Client: My target is a DUF6673 family protein from Eubacteriales: MAIIKINEVEFEYNALDAAAVEKTETAMDKVIAEASEIKADKSLKLSQAIRAICGTVFECFNALFGEGTDKKVFGESCDMGKALDAFGQLTNQIKTANAGIEVESIVQKYMPNRQQRRAGKK

My starting nanobody, numbered sequentially along its chain, is: EVKLVESGGGLVQPGGSLRLSCAASGSDVYLYSMGWYRQTPGKQRDLVADIARKGIIIYGDSVKGRFTISRDNTKNTVYLQMNSLKPEDTAVYYCYGVDRDYDRYWGQGTQVTVSS

In silico complex, binder last:
């Protein structure tokens, strides 16, 4: 389990669980895709675009960590800079946790090969 | 303003199936995400499934592999096929949609009861 910490709120993330990893990747992809769509929508006033961008991030946190998580992280704030910064912190910490998973090293720990058995005898 | 109308709830035995649908109506309806939450008494609403307009799908952990969400953007309608139902799936299921301002709209809720 990795600990993800955003604005003094901590979350657990299991980078060894395929379902957890897939859900997290998909939720982050959704933010990126919807933010791009909002940016392209020239009919939105700035205040509408800010609320929509924040909303994509709020829904991402709620989808990953449970309904109400956005209130824990952001309070009543609807600030695009803070929301995007928190999303950036999330993506960086997920990337770091995933990069720390070395499948070969983990498999070797539980299923050592002949070279490891010989090295361990020496 | 968006109005969501749900249908398809009911009573079913364990192992059974139900299909929920939810149609959005109103002037200039454009929804980024549509999906379903569920709630048991005394608990927070839990995400069941969410489907983005471009097809990105997020499932809640307890339903993945058993439930399938889909949407028809021309009808502004979302569907939830629920298979291999368990007593733990008993809840009020709420459809939701998110408009261009990312304002959330909720349906009235439909009861799903999984019981022998």
């Amino acid at each position: 389990m990795a600990i993800i910490k955003i604005n003094e709120v901590e979350f657990e993330y299991n980078a060894l669980d395929a379902a957890a990893v897939e859900k997290t990747e998909t939720a982050m992809d959704k933010v990126i895709a919807e933010a791009s769509e909002i940016k392209a929508d020239k009919s939105l006033k700035l205040s509408q675009a800010i609320r929509a961008i924040c909303g994509t991030v709020f829904e991402c946190f709620n989808a990953l960590f449970g309904e109400g998580t956005d209130k824990k992280v952001f309070g009543e704030s609807c600030d695009m800079g803070k929301a995007l910064d928190a999303f950036g912190q999330l993506t960086n910490q997920i990337k770091t946790a995933n990069a720390g998973i070395e499948v070969e090293s983990i498999v070797q720990k539980y299923m050592p090969n002949r070279q490891q058995r010989r090295a361990g005898k020496k | 303003e968006v109005k969501l109308v749900e249908s398809g709830g009911g009573l079913v035995q364990p192992g059974g199936s139900l299909r929920l649908s939810c149609a959005a109506s109103g002037s200039d309806v454009y929804l980024y995400s549509m999906g379903w939450y569920r709630q048991t008494p005394g608990k927070q609403r839990d995400l069941v499934a969410d489907i983005a307009r471009k097809g990105i799908i997020i499932y809640g952990d307890s339903v993945k592999g058993r439930f399938t969400i889909s949407r028809d953007n021309t009808k502004n309608t979302v569907y939830l096929q629920m298979n291999s139902l368990k007593p733990e799936d008993t809840a009020v299921y709420y459809c939701y949609g998110v408009d261009r301002d990312y304002d959330r709209y909720w349906g009235q809720g439909t009861q799903v009861t999984v019981s022998s």

Consultant: Every structure and binding change I describe is a computed prediction, not an observation.

Client: The first mutant combines p.Tyr32Gly and p.Asp50Ser. In CDR1, Tyr32 rests on target Glu37 and Ile38; in CDR2, Asp50 forms a salt bridge with target Lys30. Better, worse or a tie?

Consultant: Much worse, by prediction, so the starting design remains the parent. No reliable pose emerges. Losing the ring or the charge pair could be responsible.

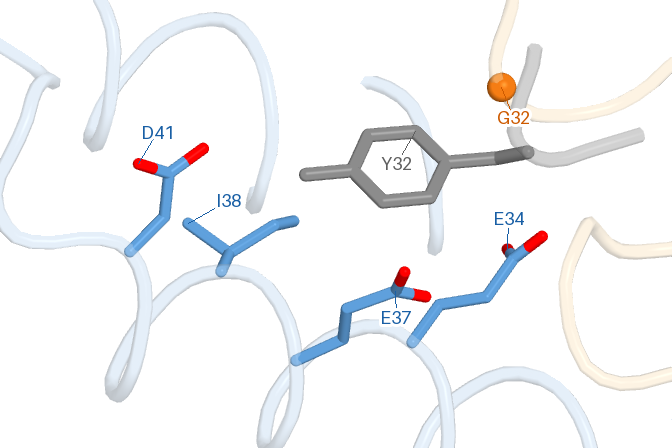
The p.Tyr32Gly site near target Glu37 and Ile38, with the close-up colours of gray for old side chains, orange for new and blue for the target. Only one of the repeated predictions is pictured each time, with dashes for its possible hydrogen bonds; the description keeps to bonds found in a majority of the models.

Client: Binder Ser33 hydrogen-bonds to target Lys30 and Glu34. Would you rate p.Ser33Glu positive, negative or null for affinity?

Consultant: Strongly negative, the prediction says, so the parent stays. Glutamate pairs with Lys30 but sits close to target Glu34 and Glu59, and binder Tyr102 loses contact with Glu34. Repulsion probably outweighs the new salt bridge.

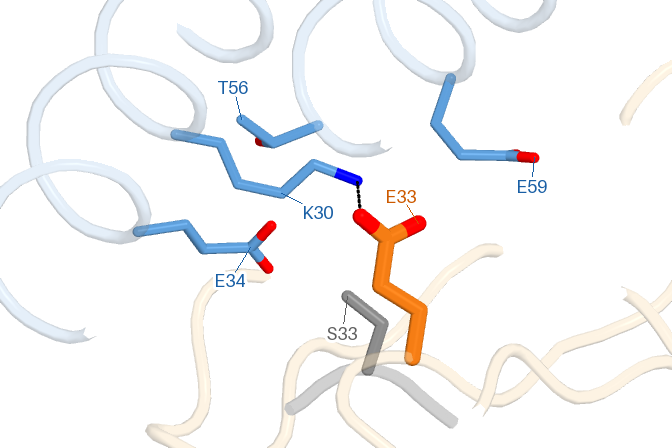
The p.Ser33Glu edit beside target Lys30, Glu34 and Glu59.

Client: In CDR3, Asp101 hydrogen-bonds to target Gln48 and forms a salt bridge with target Arg51. True or false: p.Asp101Ala changes binding very little.

Consultant: False; predicted binding improves, and this mutant becomes the parent. Alanine only grazes target Gln48, Arg51 and Ala52, and binder Arg100 loses a hydrogen bond to target Ser43. These contacts don't explain the gain, though binder Asp103 now pairs with Arg51, perhaps making Asp101 expendable.

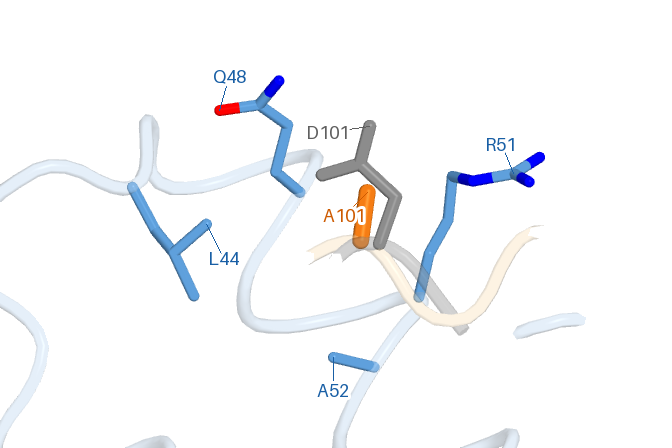
The p.Asp101Ala edit beside target Gln48, Arg51 and Ala52.

Client: Binder Ala52 lies against target Lys30, and binder Asp103 has that bridge to Arg51. After p.Ala52Ile with p.Asp103Phe, does the nanobody bind more or less avidly?

Consultant: Far less avidly, the model suggests, so both are dropped. It finds no convincing complex. Isoleucine may crowd Lys30, and phenylalanine cannot form the salt bridge, but I can't separate their effects.

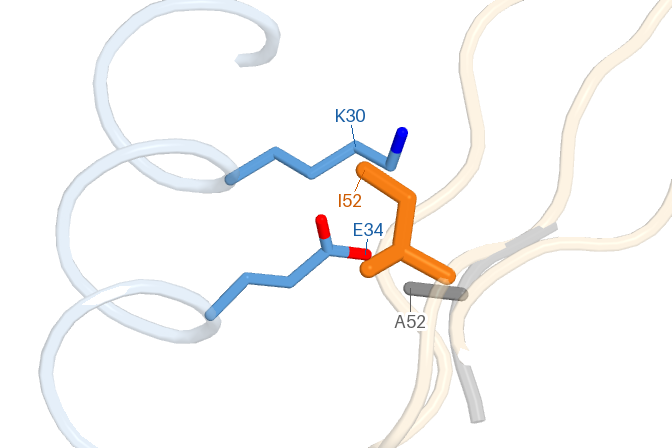
The p.Ala52Ile edit, laid onto the parent's pose, near target Lys30 and Glu34.

Client: In CDR2, Ile58 touches target Lys23 and Ala27; in CDR3, Arg104 just brushes target Glu59 and Asn62. Is p.Ile58Leu with p.Arg104Lys affinity-enhancing, affinity-reducing or neutral?

Consultant: Neutral, as predicted, leaving the parent unchanged. Leucine settles against target Thr26 and Ala27, and lysine forms a salt bridge with Glu59. Both preserve the original chemistry, which may explain the small difference.

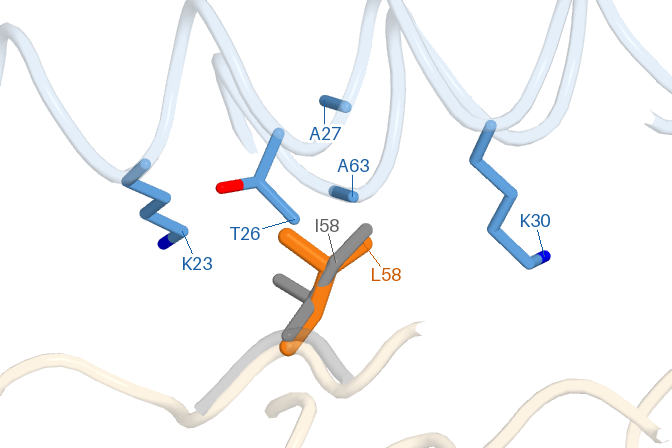
The p.Ile58Leu edit beside target Lys23, Thr26 and Ala27.

Client: In CDR3, Tyr102 hydrogen-bonds to target Glu34 and nestles against Ala52, Gly55, Thr56 and Glu59. Before I put p.Tyr102Leu on the order sheet, does it hurt binding?

Consultant: Yes, predicted binding suffers badly, so keep the parent. The mutant has no dependable pose. Leucine lacks both the broad ring and the hydroxyl, which probably fit this helical surface together.

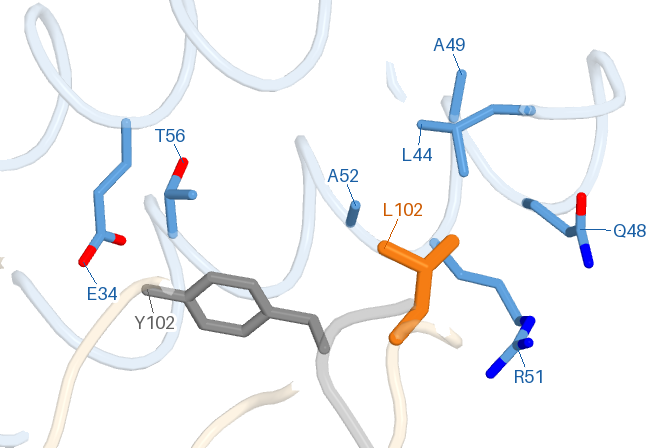
The p.Tyr102Leu edit near target Glu34, Ala52 and Thr56.

Client: Next is p.Tyr32Arg with p.Arg104Lys. Binder Tyr32 still rests on target Glu37 and Ile38, and Arg104 skims target Glu59 and Asn62. Better, worse or a tie?

Consultant: Much better, by prediction; both edits enter the parent. Arg32 keeps the Ile38 contact and pairs with target Asp41, while Lys104 pairs with Glu59. Binder Lys54 gains a salt bridge to Glu37 as binder Tyr30 loses its hydrogen bond there. Positive charge plausibly suits this acidic stretch. The earlier tie involving Lys104 points toward Arg32, without isolating it.

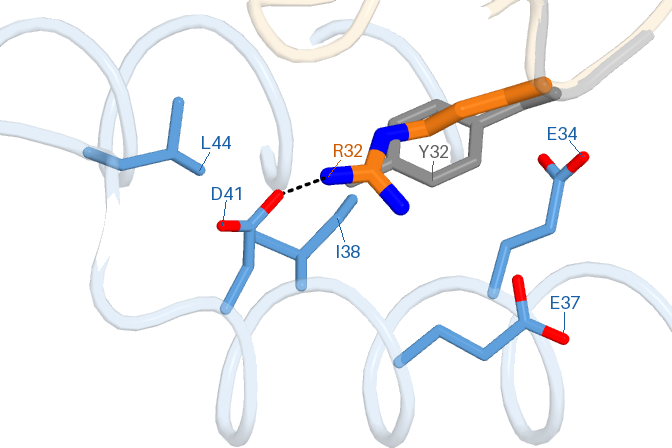
The p.Tyr32Arg edit beside target Glu37, Ile38 and Asp41.

Client: In CDR3, Val98 has no lasting target contact, and Ala101 touches target Gln48. Is p.Val98Leu with p.Ala101Leu positive, negative or null?

Consultant: Positive, in the model, and both are carried forward. Leu98 reaches target Glu59, and Leu101 lies against Gln48. In the binder's framework, Tyr37 gains hydrogen bonds to the backbone of target Asn62 and Ala63, and Gln44 to that of Phe65, although binder Ser33 loses its bond to target Glu34. The larger side chains may fill space better.

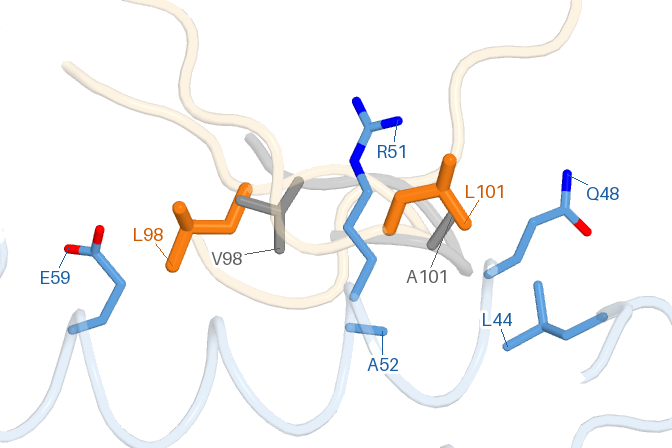
The p.Ala101Leu and p.Val98Leu edits with target Gln48, Arg51 and Glu59.

Client: Binder Ser33 hydrogen-bonds to target Lys30, and binder Lys104 now bridges target Glu59 and Glu67. True or false: p.Ser33Asp with p.Lys104Pro changes binding very little.

Consultant: False; predicted binding deteriorates, so neither is kept. Aspartate pairs with Lys30 but, like glutamate before it, approaches target Glu34 and Glu59. Proline makes no sustained contact. Repulsion and the lost salt bridges could both contribute.

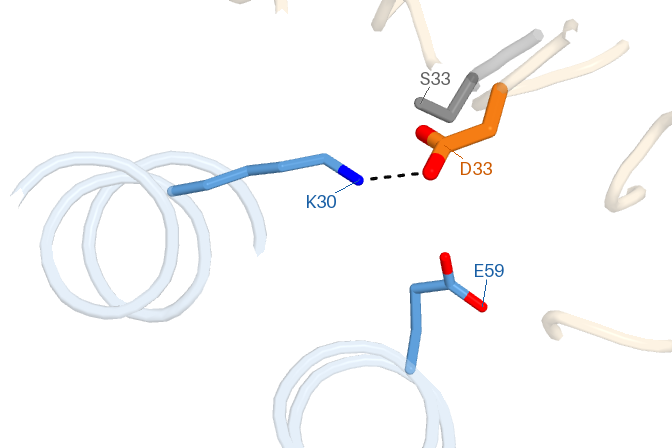
The p.Ser33Asp edit beside target Lys30 and Glu59.

Client: In CDR2, Tyr59 only grazes target Lys23. After p.Tyr59Lys, is binding more or less avid?

Consultant: Apparently neither; predicted binding looks unchanged, and the parent stands. Lysine merely skims target Glu22 and Lys23, suggesting a peripheral position. Binder Tyr37 loses its target backbone bonds at no evident cost.

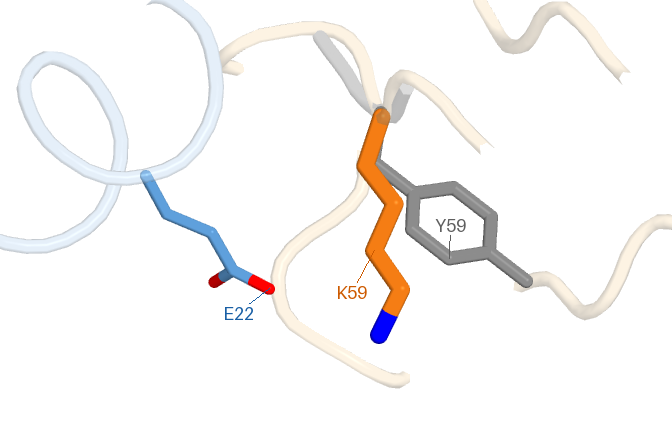
The p.Tyr59Lys edit near target Glu22.

Client: Binder Arg32 touches target Ile38 and pairs with Asp41, while binder Asp103 pairs with target Arg51. How would you classify p.Arg32Ser with p.Asp103Trp?

Consultant: Neutral for predicted affinity, so the parent stays. Serine only brushes target Glu34, but tryptophan lies against Arg51, which gains hydrogen bonds to the backbone of binder Leu101 and Tyr102. Those gains may offset the losses. Evidently the model can do without both salt bridges in this combination.

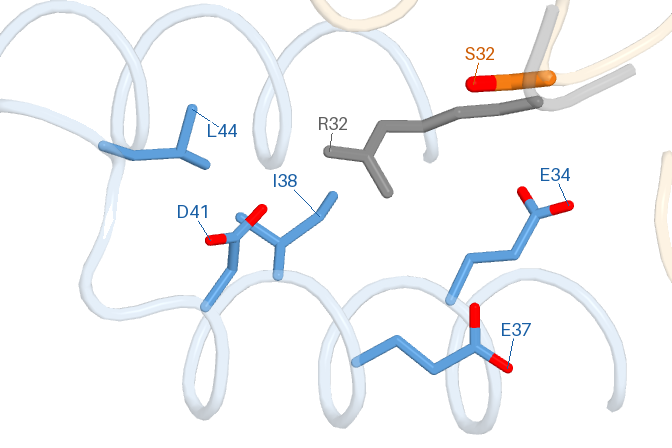
The p.Arg32Ser edit near target Glu34, Ile38 and Asp41.

Client: Binder Tyr102 keeps its hydrogen bond to target Glu34 and now touches Ile38 as well as Ala52, Gly55, Thr56 and Glu59. Before I order p.Tyr102His, does it hurt?

Consultant: Yes, predicted binding falls sharply, so stay with the parent. Histidine retains the Glu34 hydrogen bond and touches Gly55 and Thr56, but loses Ile38, Ala52 and Glu59. That suggests the hydrogen bond is insufficient without tyrosine's wider coverage.

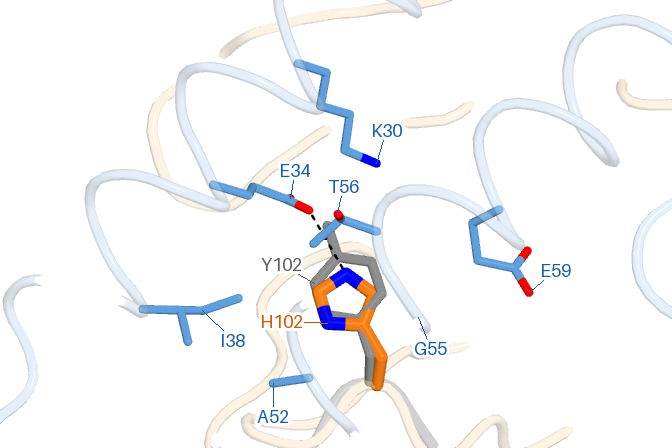
The p.Tyr102His edit among target Glu34, Ile38, Ala52, Gly55, Thr56 and Glu59.

Client: In CDR2, Ile56 leans on target Lys30, and Ile57 has only glancing contact with target Thr26. Is p.Ile56Val with p.Ile57Phe better, worse or a tie?

Consultant: A predicted tie, and neither is adopted. Valine still reaches Lys30, and phenylalanine still only grazes Thr26. A smaller hydrophobic group seems adequate at 56, while the added ring finds little to touch.

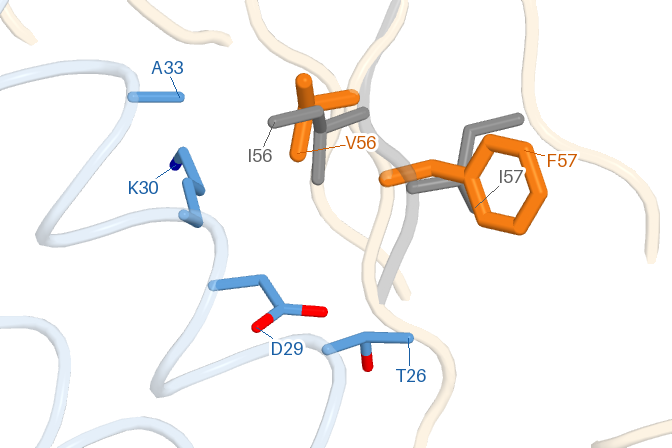
The p.Ile56Val and p.Ile57Phe edits near target Thr26 and Lys30.

Client: Binder Ile58 now spans target Lys23, Thr26, Ala27 and Lys30, while Tyr59 skims Lys23. Is p.Ile58Gln with p.Tyr59Asp positive, negative or null?

Consultant: Negative, the prediction says; the parent is retained. Glutamine hydrogen-bonds to the backbone of Lys23 and Ala27 and touches Thr26, but misses Lys30. Aspartate remains marginal, and binder Tyr37 and Gln44 lose their target backbone bonds. This patch may prefer a hydrophobic partner, though aspartate could share the blame.

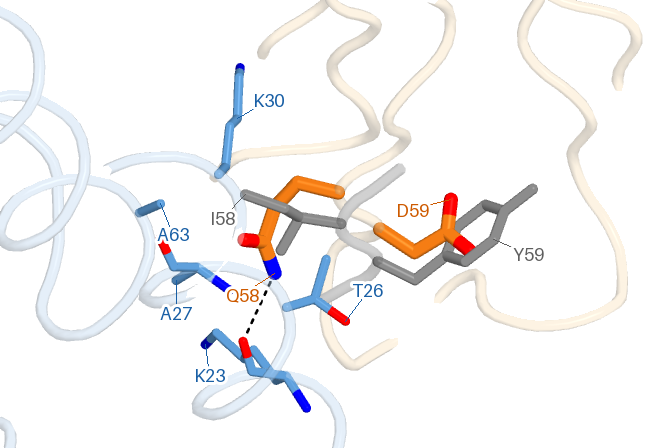
The p.Ile58Gln and p.Tyr59Asp edits near target Lys23, Thr26, Ala27 and Lys30.

Client: Binder Arg32 engages target Ile38 and Asp41, and binder Leu101 rests on target Gln48. True or false: p.Arg32His with p.Leu101Gln changes binding very little.

Consultant: False; binding weakens in the model, so both are set aside. Histidine holds no steady contact, glutamine still touches Gln48, and binder Asp103 loses its bridge to target Arg51. Unlike the Ser32 mutant, this one seems to gain nothing in compensation, though neither edit is isolated.

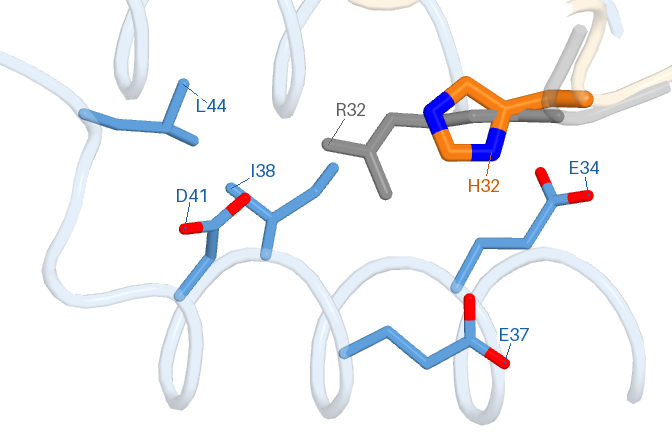
The p.Arg32His edit near target Glu37, Ile38 and Asp41.

Client: Binder Ile58 covers the target patch from Lys23 to Lys30, and Tyr102 bonds to target Glu34 while touching Ile38, Ala52, Gly55, Thr56 and Glu59. After p.Ile58Ala with p.Tyr102Asp, is binding more or less avid?

Consultant: Far less avid, by prediction, and the parent stays. No credible pose is found. Both edits shrink well-connected side chains, and aspartate would put negative charge near Glu34 and Glu59, so either could contribute.

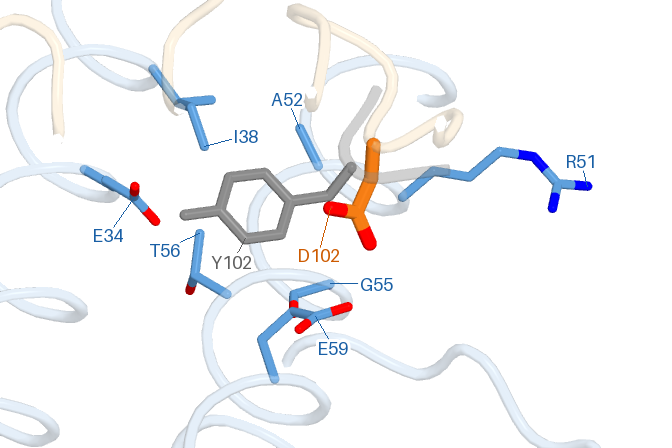
The p.Tyr102Asp edit near target Glu34, Thr56 and Glu59.

Client: Which design comes out best overall?

Consultant: The current parent, carrying p.Tyr32Arg, p.Val98Leu, p.Asp101Leu and p.Arg104Lys. It has a confidently modelled interface and is predicted to bind much better than the start: EVKLVESGGGLVQPGGSLRLSCAASGSDVYLRSMGWYRQTPGKQRDLVADIARKGIIIYGDSVKGRFTISRDNTKNTVYLQMNSLKPEDTAVYYCYGLDRLYDKYWGQGTQVTVSS

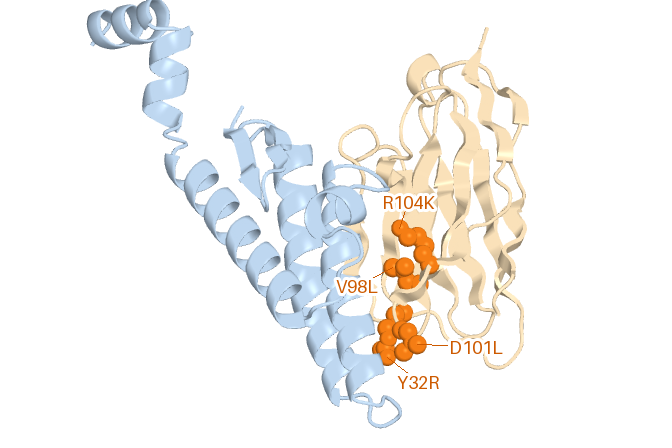
The final complex, with the target pale blue, the binder pale orange and side chains that differ from the start as orange spheres.

Client: What does this target want from a binder?

Consultant: The predictions favor tyrosine at binder position 102 most clearly, bonding to target Glu34 and covering the surrounding helical surface. They also favor positive side chains facing the target's acids: binder Arg32 and Arg100 at Asp41, Lys54 at Glu37, and Lys104 at Glu59 and Glu67. Binder Asp50 and Asp103 complement target Lys30 and Arg51, although Asp103 and Arg32 can be replaced together.

Hydrophobic side chains appear to suit binder positions 56 and 58, along the target helix bearing Lys30, and positions 98 and 101, against target Glu59 and Gln48. Binder positions 57 and 59 look more permissive.

The predictions argue for keeping the small, neutral serine at binder position 33, where an acid attracts target Lys30 but also meets Glu34 and Glu59. They caution against aspartate at 101, more tentatively against a polar residue at 58 or extra bulk at 52, and above all against replacing Tyr102 with a smaller side chain.